# Mutating a minibinder against a streptococcal thiamine pyrophosphate-binding protein

Our target is a thiamine pyrophosphate-binding protein from Streptococcus, or possibly one domain of it.

Target sequence: MKSKDLISSLKLNGVTRFFGVPDTFLYPITSQLANDELIIVPNEGNAVSMAFGYSITTSRMPVIFLQNSGLGNILDPVQSLVGQAVYNHPMLYIIGFRGGTDDAPQHSECGKVTKKLLEISQFDIYEKDYFTNALDTDIRRIIDNIKKKNKSAASLVDKEFFSDIVNIKNYQISDYNDIL

Our starting minibinder, 65 residues long: MSELVRNLRRVLRERGKDPSDEAVARLLEETGVEPVTDDEILLTAELRRPGGAPTPVAAARVRLD

Predicted starting complex, target first:
Amino acid sequence: MKSKDLISSLKLNGVTRFFGVPDTFLYPITSQLANDELIIVPNEGNAVSMAFGYSITTSRMPVIFLQNSGLGNILDPVQSLVGQAVYNHPMLYIIGFRGGTDDAPQHSECGKVTKKLLEISQFDIYEKDYFTNALDTDIRRIIDNIKKKNKSAASLVDKEFFSDIVNIKNYQISDYNDIL
Amino acid sequence: MSELVRNLRRVLRERGKDPSDEAVARLLEETGVEPVTDDEILLTAELRRPGGAPTPVAAARVRLD
């Protein structure tokens, strides 16, 4: 899918605030958000707590974004803050997914356990094969399922998820001097 | 201010929690929510170190509907 279409479908469904830690697989999303839409935090756990505060005060659905290697940093607030036995506030997560067969060795362990951690934590997992040409309807269904099933949703974004992504080495090096 | 507290009490009640002043204050601290005006809140994140003062590390202003 194109990243601009995902952003447009999220906004059409009332999702306009994004809290998280930057990730190169998620750069097509984060690079197109306005300054007041994108909240960069130093720790993924901060993203969960701030997104929760946003959500309970506005009654809107935020996005929490992170790389799957940062999942360990959300476990505490996912259980102890927004968990079913605490405030019971499932939300929408977009997770840069590393650990495929051609990924770097330092990510492979996180990739193997990512889906298991999400399932144990009561997440529904959505991958690129869930999404169709009716992206607005697909996003609405995901958000409705969060409420109906009382489970957080995680959209896994691998390196091939967006059709409009350029190679990180070639594009990032040629277009941004401050990424170094 | 009073609308924020009323919303937080409603959130607590919907989840079967006691909507006490102490529970609201705890929820505000756990989320880093602070009222700025009747129509605006400040969301903050802080870095906490053992034995140290909290350090603000991220903030966002949000308008209420």
């Amino acid at each position: 899918m194109k990243s601009k279409d995902l952003i447009s479908s999220l906004k059409l469904n009332g999702v306009t605030r994004f809290f998280g830690v930057p990730d190169t697989f998620l750069y097509p999303i984060t690079s197109q958000l306005a300054n007041d839409e994108l909240i960069i935090v130093p720790n993924e756990g901060n993203a969960v707590s701030m997104a929760f505060g946003y959500s309970i005060t506005t009654s809107r659905m935020p996005v929490i974004f992170l790389q799957n290697s940062g999942l360990g940093n959300i476990l505490d607030p996912v259980q102890s803050l927004v968990g079913q036995a605490v405030y019971n506030h499932p939300m929408l997560y977009i997770i840069g997914f590393r650990g495929g067969t051609d990924d770097a060795p330092q990510h492979s362990e996180c990739g193997k356990v990512t889906k298991k951690l999400l399932e144990i934590s009561q997440f529904d997992i959505y991958e690129k094969d869930y999404f169709t040409n009716a992206l607005d309807t697909d996003i609405r269904r995901i958000i409705d399922n969060i409420k109906k099933k009382n489970k957080s949703a995680a959209s896994l974004v691998d390196k091939e998820f967006f059709s409009d992504i350029v190679n990180i080495k070639n594009y990032q090096i040629s277009d941004y001097n401050d990424i170094l | 201010m009073s609308e924020l507290v009323r919303n937080l009490r409603r959130v607590l009640r919907e989840r079967g929690k006691d909507p006490s002043d102490e529970a609201v204050a705890r929820l505000l601290e756990e989320t880093g929510v602070e009222p700025v005006t009747d129509d605006e809140i400040l969301l903050t994140a802080e870095l906490r170190r053992p034995g140290g003062a909290p350090t603000p590390v991220a903030a966002a202003r949000v308008r209420l509907d």

The site centres on a largely nonpolar target helix carrying Met50, Phe52, Gly53, Tyr54, Ile56 and Thr57, flanked by a loop around Tyr87 and a strand around Ile39. The binder meets it with two helices and three strands. Every structure and outcome we discuss comes from computation, and none has been measured. All mutations are in the binder, and each mutant is built on, and compared with, the best design so far.

## Leu8→Ala, Thr31→Ser and Pro56→Leu

We begin with Leu8→Ala, Thr31→Ser and Pro56→Leu, which together are predicted to be beneficial and are carried forward. In the first helix, Leu8 rests against target Ile56, whereas Ala8 makes a backbone hydrogen bond with it. In the second, Ser31 keeps threonine's contact with target Phe52 but gives up Gly53. Position 56 has no lasting contact either way. Smaller side chains may let the helices settle closer, though we cannot credit any one mutation.

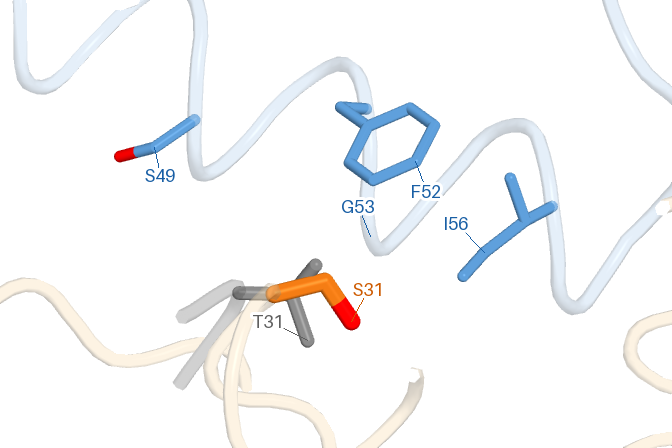
Thr31→Ser near target Phe52 and Gly53, with the old side chain gray, the new one orange and target residues blue. Dashes in these pictures mark polar contacts in a single prediction; some don't hold up in repeat predictions, and the text doesn't count them.

## Ala58→Arg and Leu64→Arg

Ala58→Arg with Leu64→Arg gives a large predicted loss. Locally, things look attractive: on the third strand, where alanine only grazes the target, Arg58 forms a salt bridge with target Asp178 and a hydrogen bond to the Ile40 backbone. In the tail, Arg64 leans more firmly on target Thr58. But binder Ala8 loses its backbone hydrogen bond, so the new contacts may come at the expense of fit elsewhere.

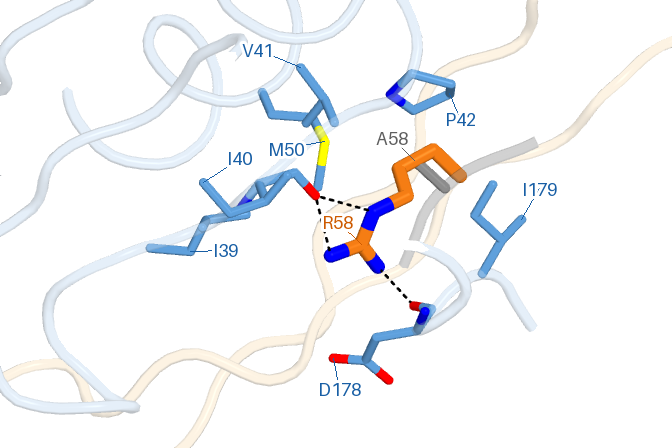
Ala58→Arg with target Ile40, Val41, Met50 and Asp178.

## Asn7→Asp, Val11→Gln and Leu43→Arg

With Asn7→Asp, Val11→Gln and Leu43→Arg, predicted affinity falls sharply, and the binder can no longer be placed reliably. Consider what we remove. Asn7 hydrogen-bonds to the backbone of target Thr57, Val11 touches target Ile56, and Leu43, on the second strand, sits among target Phe19, Met50, Gly53 and Tyr54. Burying a charge in that greasy patch is a plausible cost.

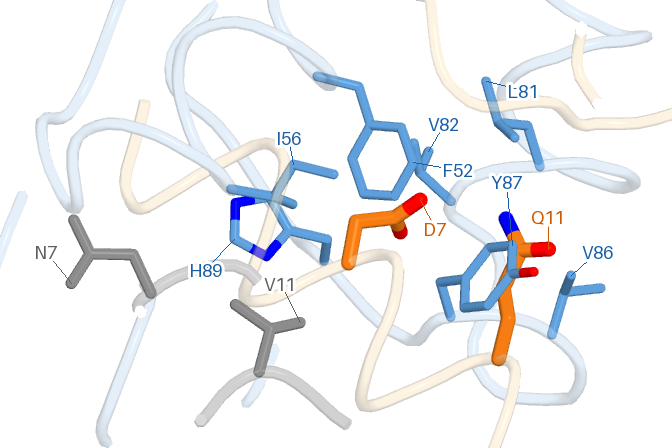
Asn7→Asp and Val11→Gln, overlaid on the earlier pose, with target Ile56, Tyr87 and His89.

## Val11→Ala and Ile41→Tyr

Val11→Ala plus Ile41→Tyr comes out far behind in the prediction. Position 41, on the second strand, trades target Tyr54 for Thr57 and Thr58, hydrogen-bonding to Thr57. Meanwhile the short Ala11 no longer reaches target Ile56, and binder Ala8 loses its bond to that residue. A loosened first helix may outweigh what tyrosine adds.

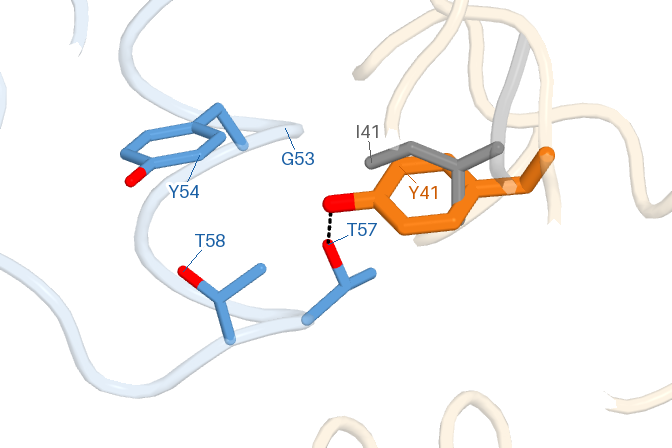
Ile41→Tyr with target Tyr54, Thr57 and Thr58.

## Val33→Leu and Ala59→Gln

Val33→Leu and Ala59→Gln are predicted to destabilize the complex greatly, leaving no trustworthy pose. Val33, on the first strand, lies against target Gly53 and Thr57, while Ala59 merely brushes target Met50. Glycine lets a partner approach closely, so the longer leucine may not fit.

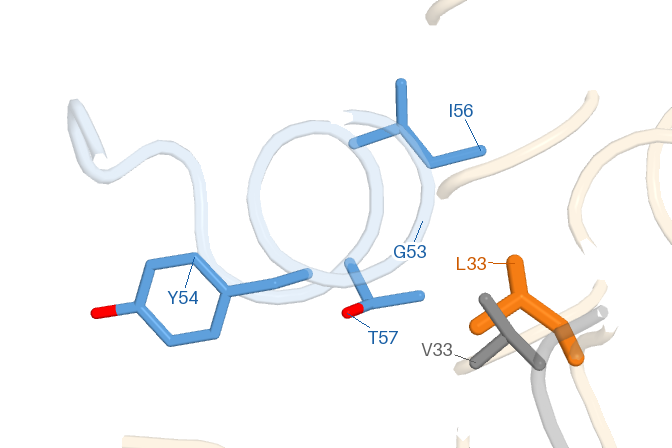
Val33→Leu with target Gly53 and Thr57.

## Glu46→Tyr, Leu47→Glu and Ala60→Tyr

The combination of Glu46→Tyr, Leu47→Glu and Ala60→Tyr is predicted to be strongly deleterious, and its placement is uncertain. Of the original strand residues, only Ala60 has a steady partner, target Ile39. Changing the other two might disturb the binder's own sheet, but the contacts do not settle the cause.

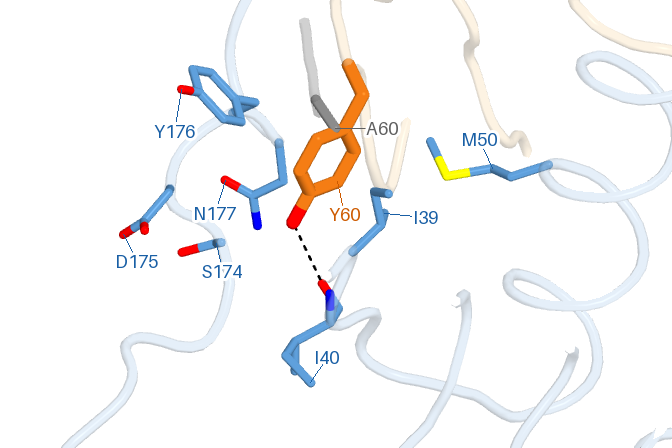
Ala60→Tyr with target Ile39, Met50 and Tyr176.

## Asn7→Gln, Leu43→Met and Ala60→Tyr

Now take Asn7→Gln, Leu43→Met and Ala60→Tyr: a large predicted loss, with no dependable docking. The first two sound conservative. Yet glutamine lengthens the side chain that bonds to target Thr57, and methionine replaces a branched shape with a flexible one against the target helix. Geometry may matter here, although we cannot separate these effects from the added bulk at position 60.

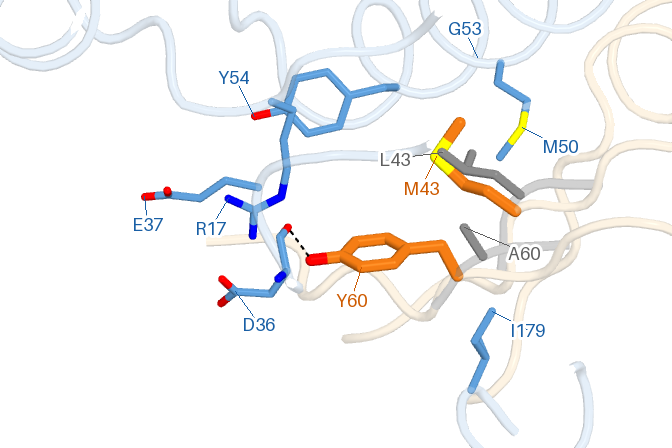
Leu43→Met and Ala60→Tyr with target Met50, Gly53 and Tyr54.

## Arg10→Pro and Ala59→Tyr

Predicted affinity falls with Arg10→Pro and Ala59→Tyr. Arg10 hydrogen-bonds to target Ser59, and proline drops that contact. Lacking a backbone amide hydrogen, it may also strain the first helix. Tyr59, for all its size, only skims target Met50, just as alanine does.

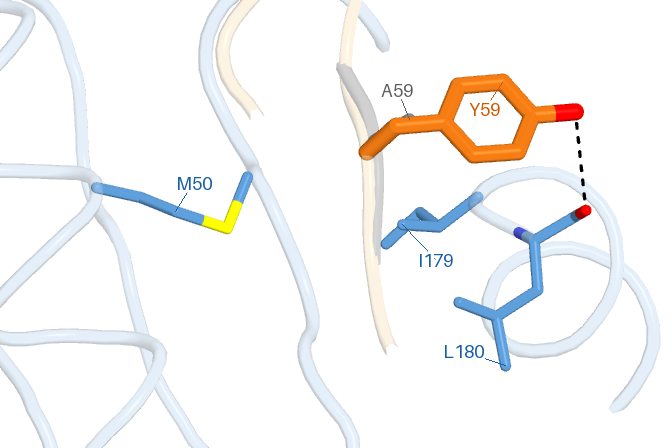
Ala59→Tyr with target Met50, Ile179 and Leu180.

## Val33→Leu and Ala60→Val

Pairing Val33→Leu with Ala60→Val puts the mutant far behind in the prediction, without a well-defined pose. Both enlarge residues already in contact, position 33 with target Gly53 and Thr57, and position 60 with target Ile39. Leu33 now features in two large predicted losses, which suggests crowding there without proving it.

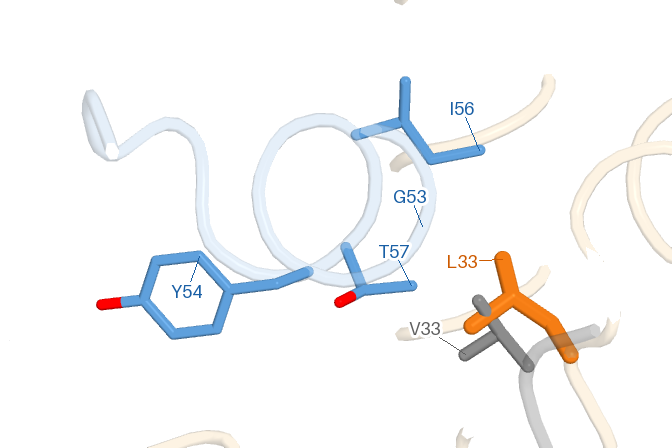
Val33→Leu with target Gly53, Tyr54, Ile56 and Thr57.

## Leu27→Phe and Leu28→Pro

Leu27→Phe and Leu28→Pro are predicted to be highly deleterious, and no convincing arrangement emerges. Leu27 nestles among target Phe52, Ile56 and Tyr87, while Leu28 hardly reaches the target. The rigid ring could overfill that space, or proline could distort the second helix, which carries both residues.

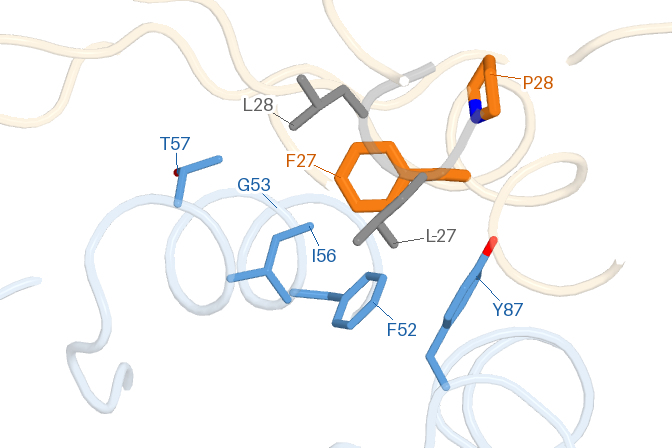
Leu27→Phe and Leu28→Pro, overlaid on the earlier pose, with target Phe52, Ile56 and Tyr87.

## Ala58→Arg and Ala60→Tyr

Ala58→Arg with Ala60→Tyr gives a large predicted gain, and this becomes the best design so far. Arg58 turns a glancing contact into a salt bridge with target Asp178 and packing against Pro42 and Tyr176. Tyr60 keeps target Ile39, adds Met50 and Tyr176, and hydrogen-bonds to the Ile40 backbone. Nearby, binder Val57 gains a backbone hydrogen bond with target Ile179.

Notice that we have met both mutations in mutants that fell far behind. They may cooperate around target Tyr176, or their earlier companions may have masked a benefit.

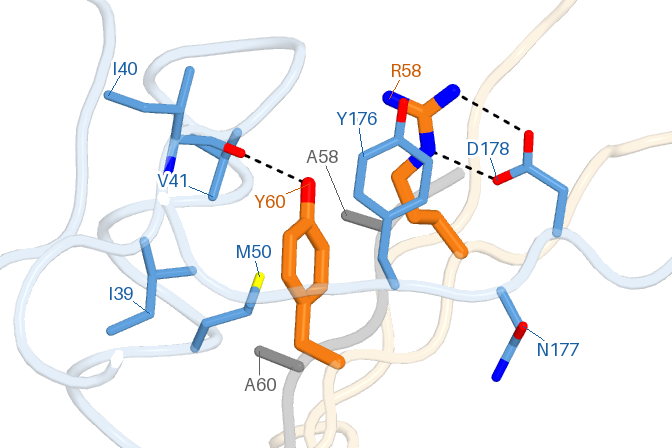
Ala58→Arg and Ala60→Tyr with target Ile39, Met50, Tyr176 and Asp178.

## Val11→Lys and Asp65→Ser

Val11→Lys with Asp65→Ser is predicted to be neutral, so neither is kept. Lys11 still touches target Ile56 and adds hydrogen bonds to His89 and the backbones of Tyr87 and Asn88. But binder Arg15 loses its bonds to those very partners, so one donor seems simply to replace another. At the tail, Ser65 gives up only a faint contact with target Arg17.

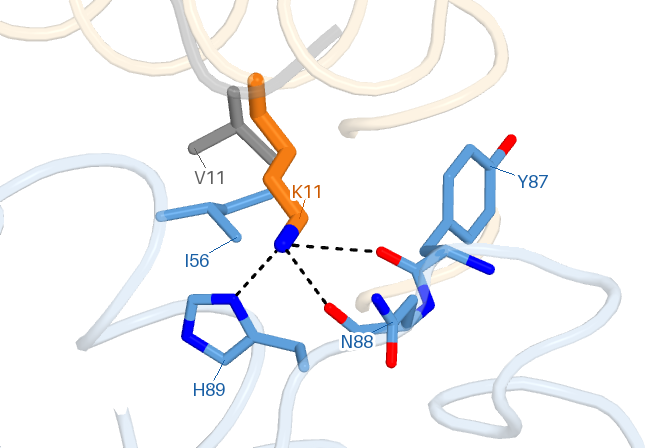
Val11→Lys with target Ile56, Tyr87, Asn88 and His89.

## Asn7→Val and Leu56→Tyr

For Asn7→Val and Leu56→Tyr, predicted affinity drops steeply and the pose becomes unreliable. Valine's side chain cannot supply asparagine's hydrogen bond to target Thr57. Leu56 by now lies against target Asp178 and Leu180, where tyrosine may be too bulky. Either change could be responsible.

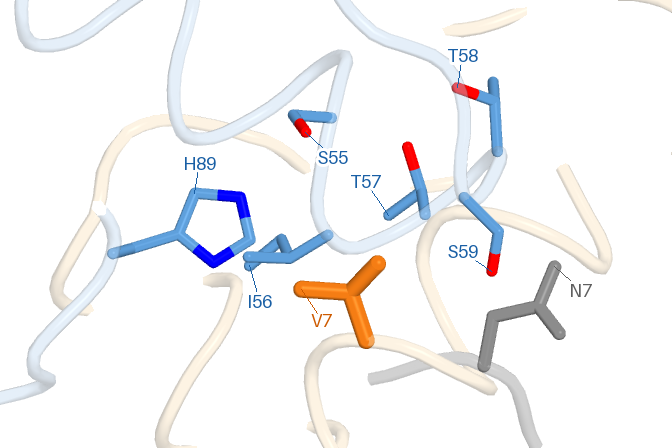
Asn7→Val, overlaid on the earlier pose, with target Ile56, Thr57 and Ser59.

## Arg26→Leu and Leu28→Phe

Arg26→Leu plus Leu28→Phe comes out ahead in the prediction, and both are carried forward. On the second helix, Phe28 rests against target Thr57, which leucine scarcely reaches. Position 26 remains at the fringe of target Tyr87. The added packing is a reasonable explanation, though removing the arginine may also contribute.

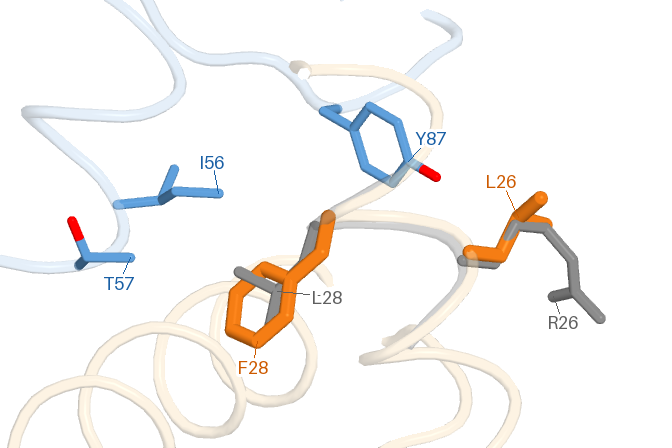
Arg26→Leu and Leu28→Phe with target Ile56, Thr57 and Tyr87.

## Asn7→His, Leu43→Glu and Leu64→Phe

Together, Asn7→His, Leu43→Glu and Leu64→Phe are predicted to destabilize the complex severely, with no clear placement. Glutamate would bring a charge against target Phe19 and Met50, and histidine may miss the bond to target Thr57. Phenylalanine would also need room where Leu64 meets target Tyr54 and Thr58. We cannot apportion the loss.

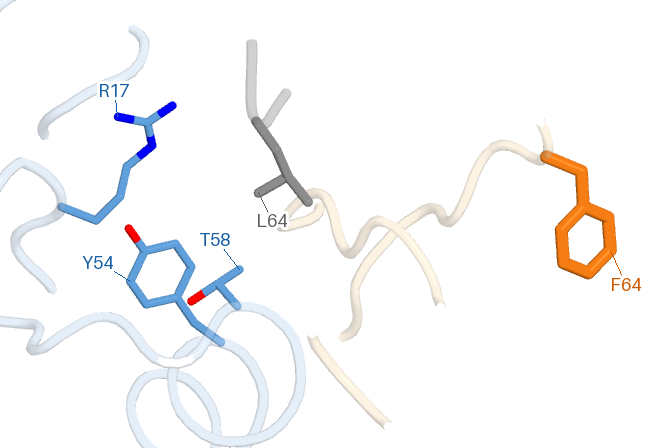
Leu64→Phe, overlaid on the earlier pose, with target Arg17, Tyr54 and Thr58.

## What this target wants from a binder

The best design overall carries Leu8→Ala, Arg26→Leu, Leu28→Phe, Thr31→Ser, Pro56→Leu, Ala58→Arg and Ala60→Tyr. It comes out far ahead of the start in the prediction, with a confidently modelled interface.

Its sequence: MSELVRNARRVLRERGKDPSDEAVALLFEESGVEPVTDDEILLTAELRRPGGAPTLVRAYRVRLD

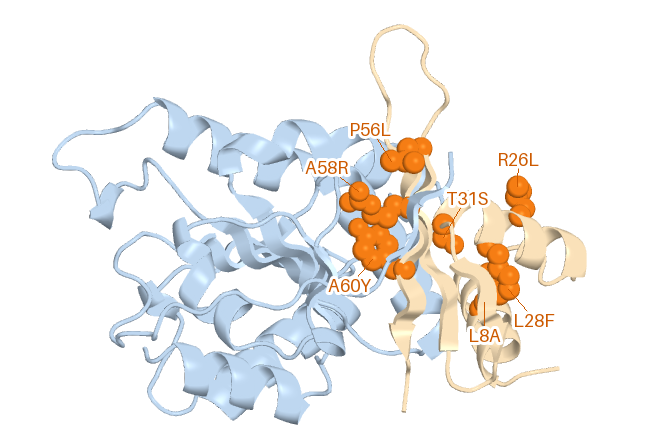
The whole final complex, with the target pale blue, the binder pale orange and side chains that differ from the start as orange spheres.

So what do the predictions favor? Since every mutant combines changes, our lessons about single positions are inferences.

Against the target helix, they favor closely fitted nonpolar side chains: binder Leu27, Phe28, Val33 and Leu43, with small residues at 8 and 31 and enough length at 11 to reach target Ile56. Around that core they favor hydrogen bonds, from binder Asn7 to target Thr57, and from binder Arg15, Lys17 and Glu30 to the target's Tyr87 loop. On the third strand they favor Arg58 and Tyr60 together, a positive charge for target Asp178 and an aromatic ring for target Ile39, Met50 and Tyr176. Alongside, binder Val57 and Ala59 pair their backbones with target Ile179 and Asn177.

The predictions argue against proline within the helices, charge at binder position 43, extra bulk at 33 and replacing Asn7. They also give little reason to add a contact that only displaces one the binder already makes.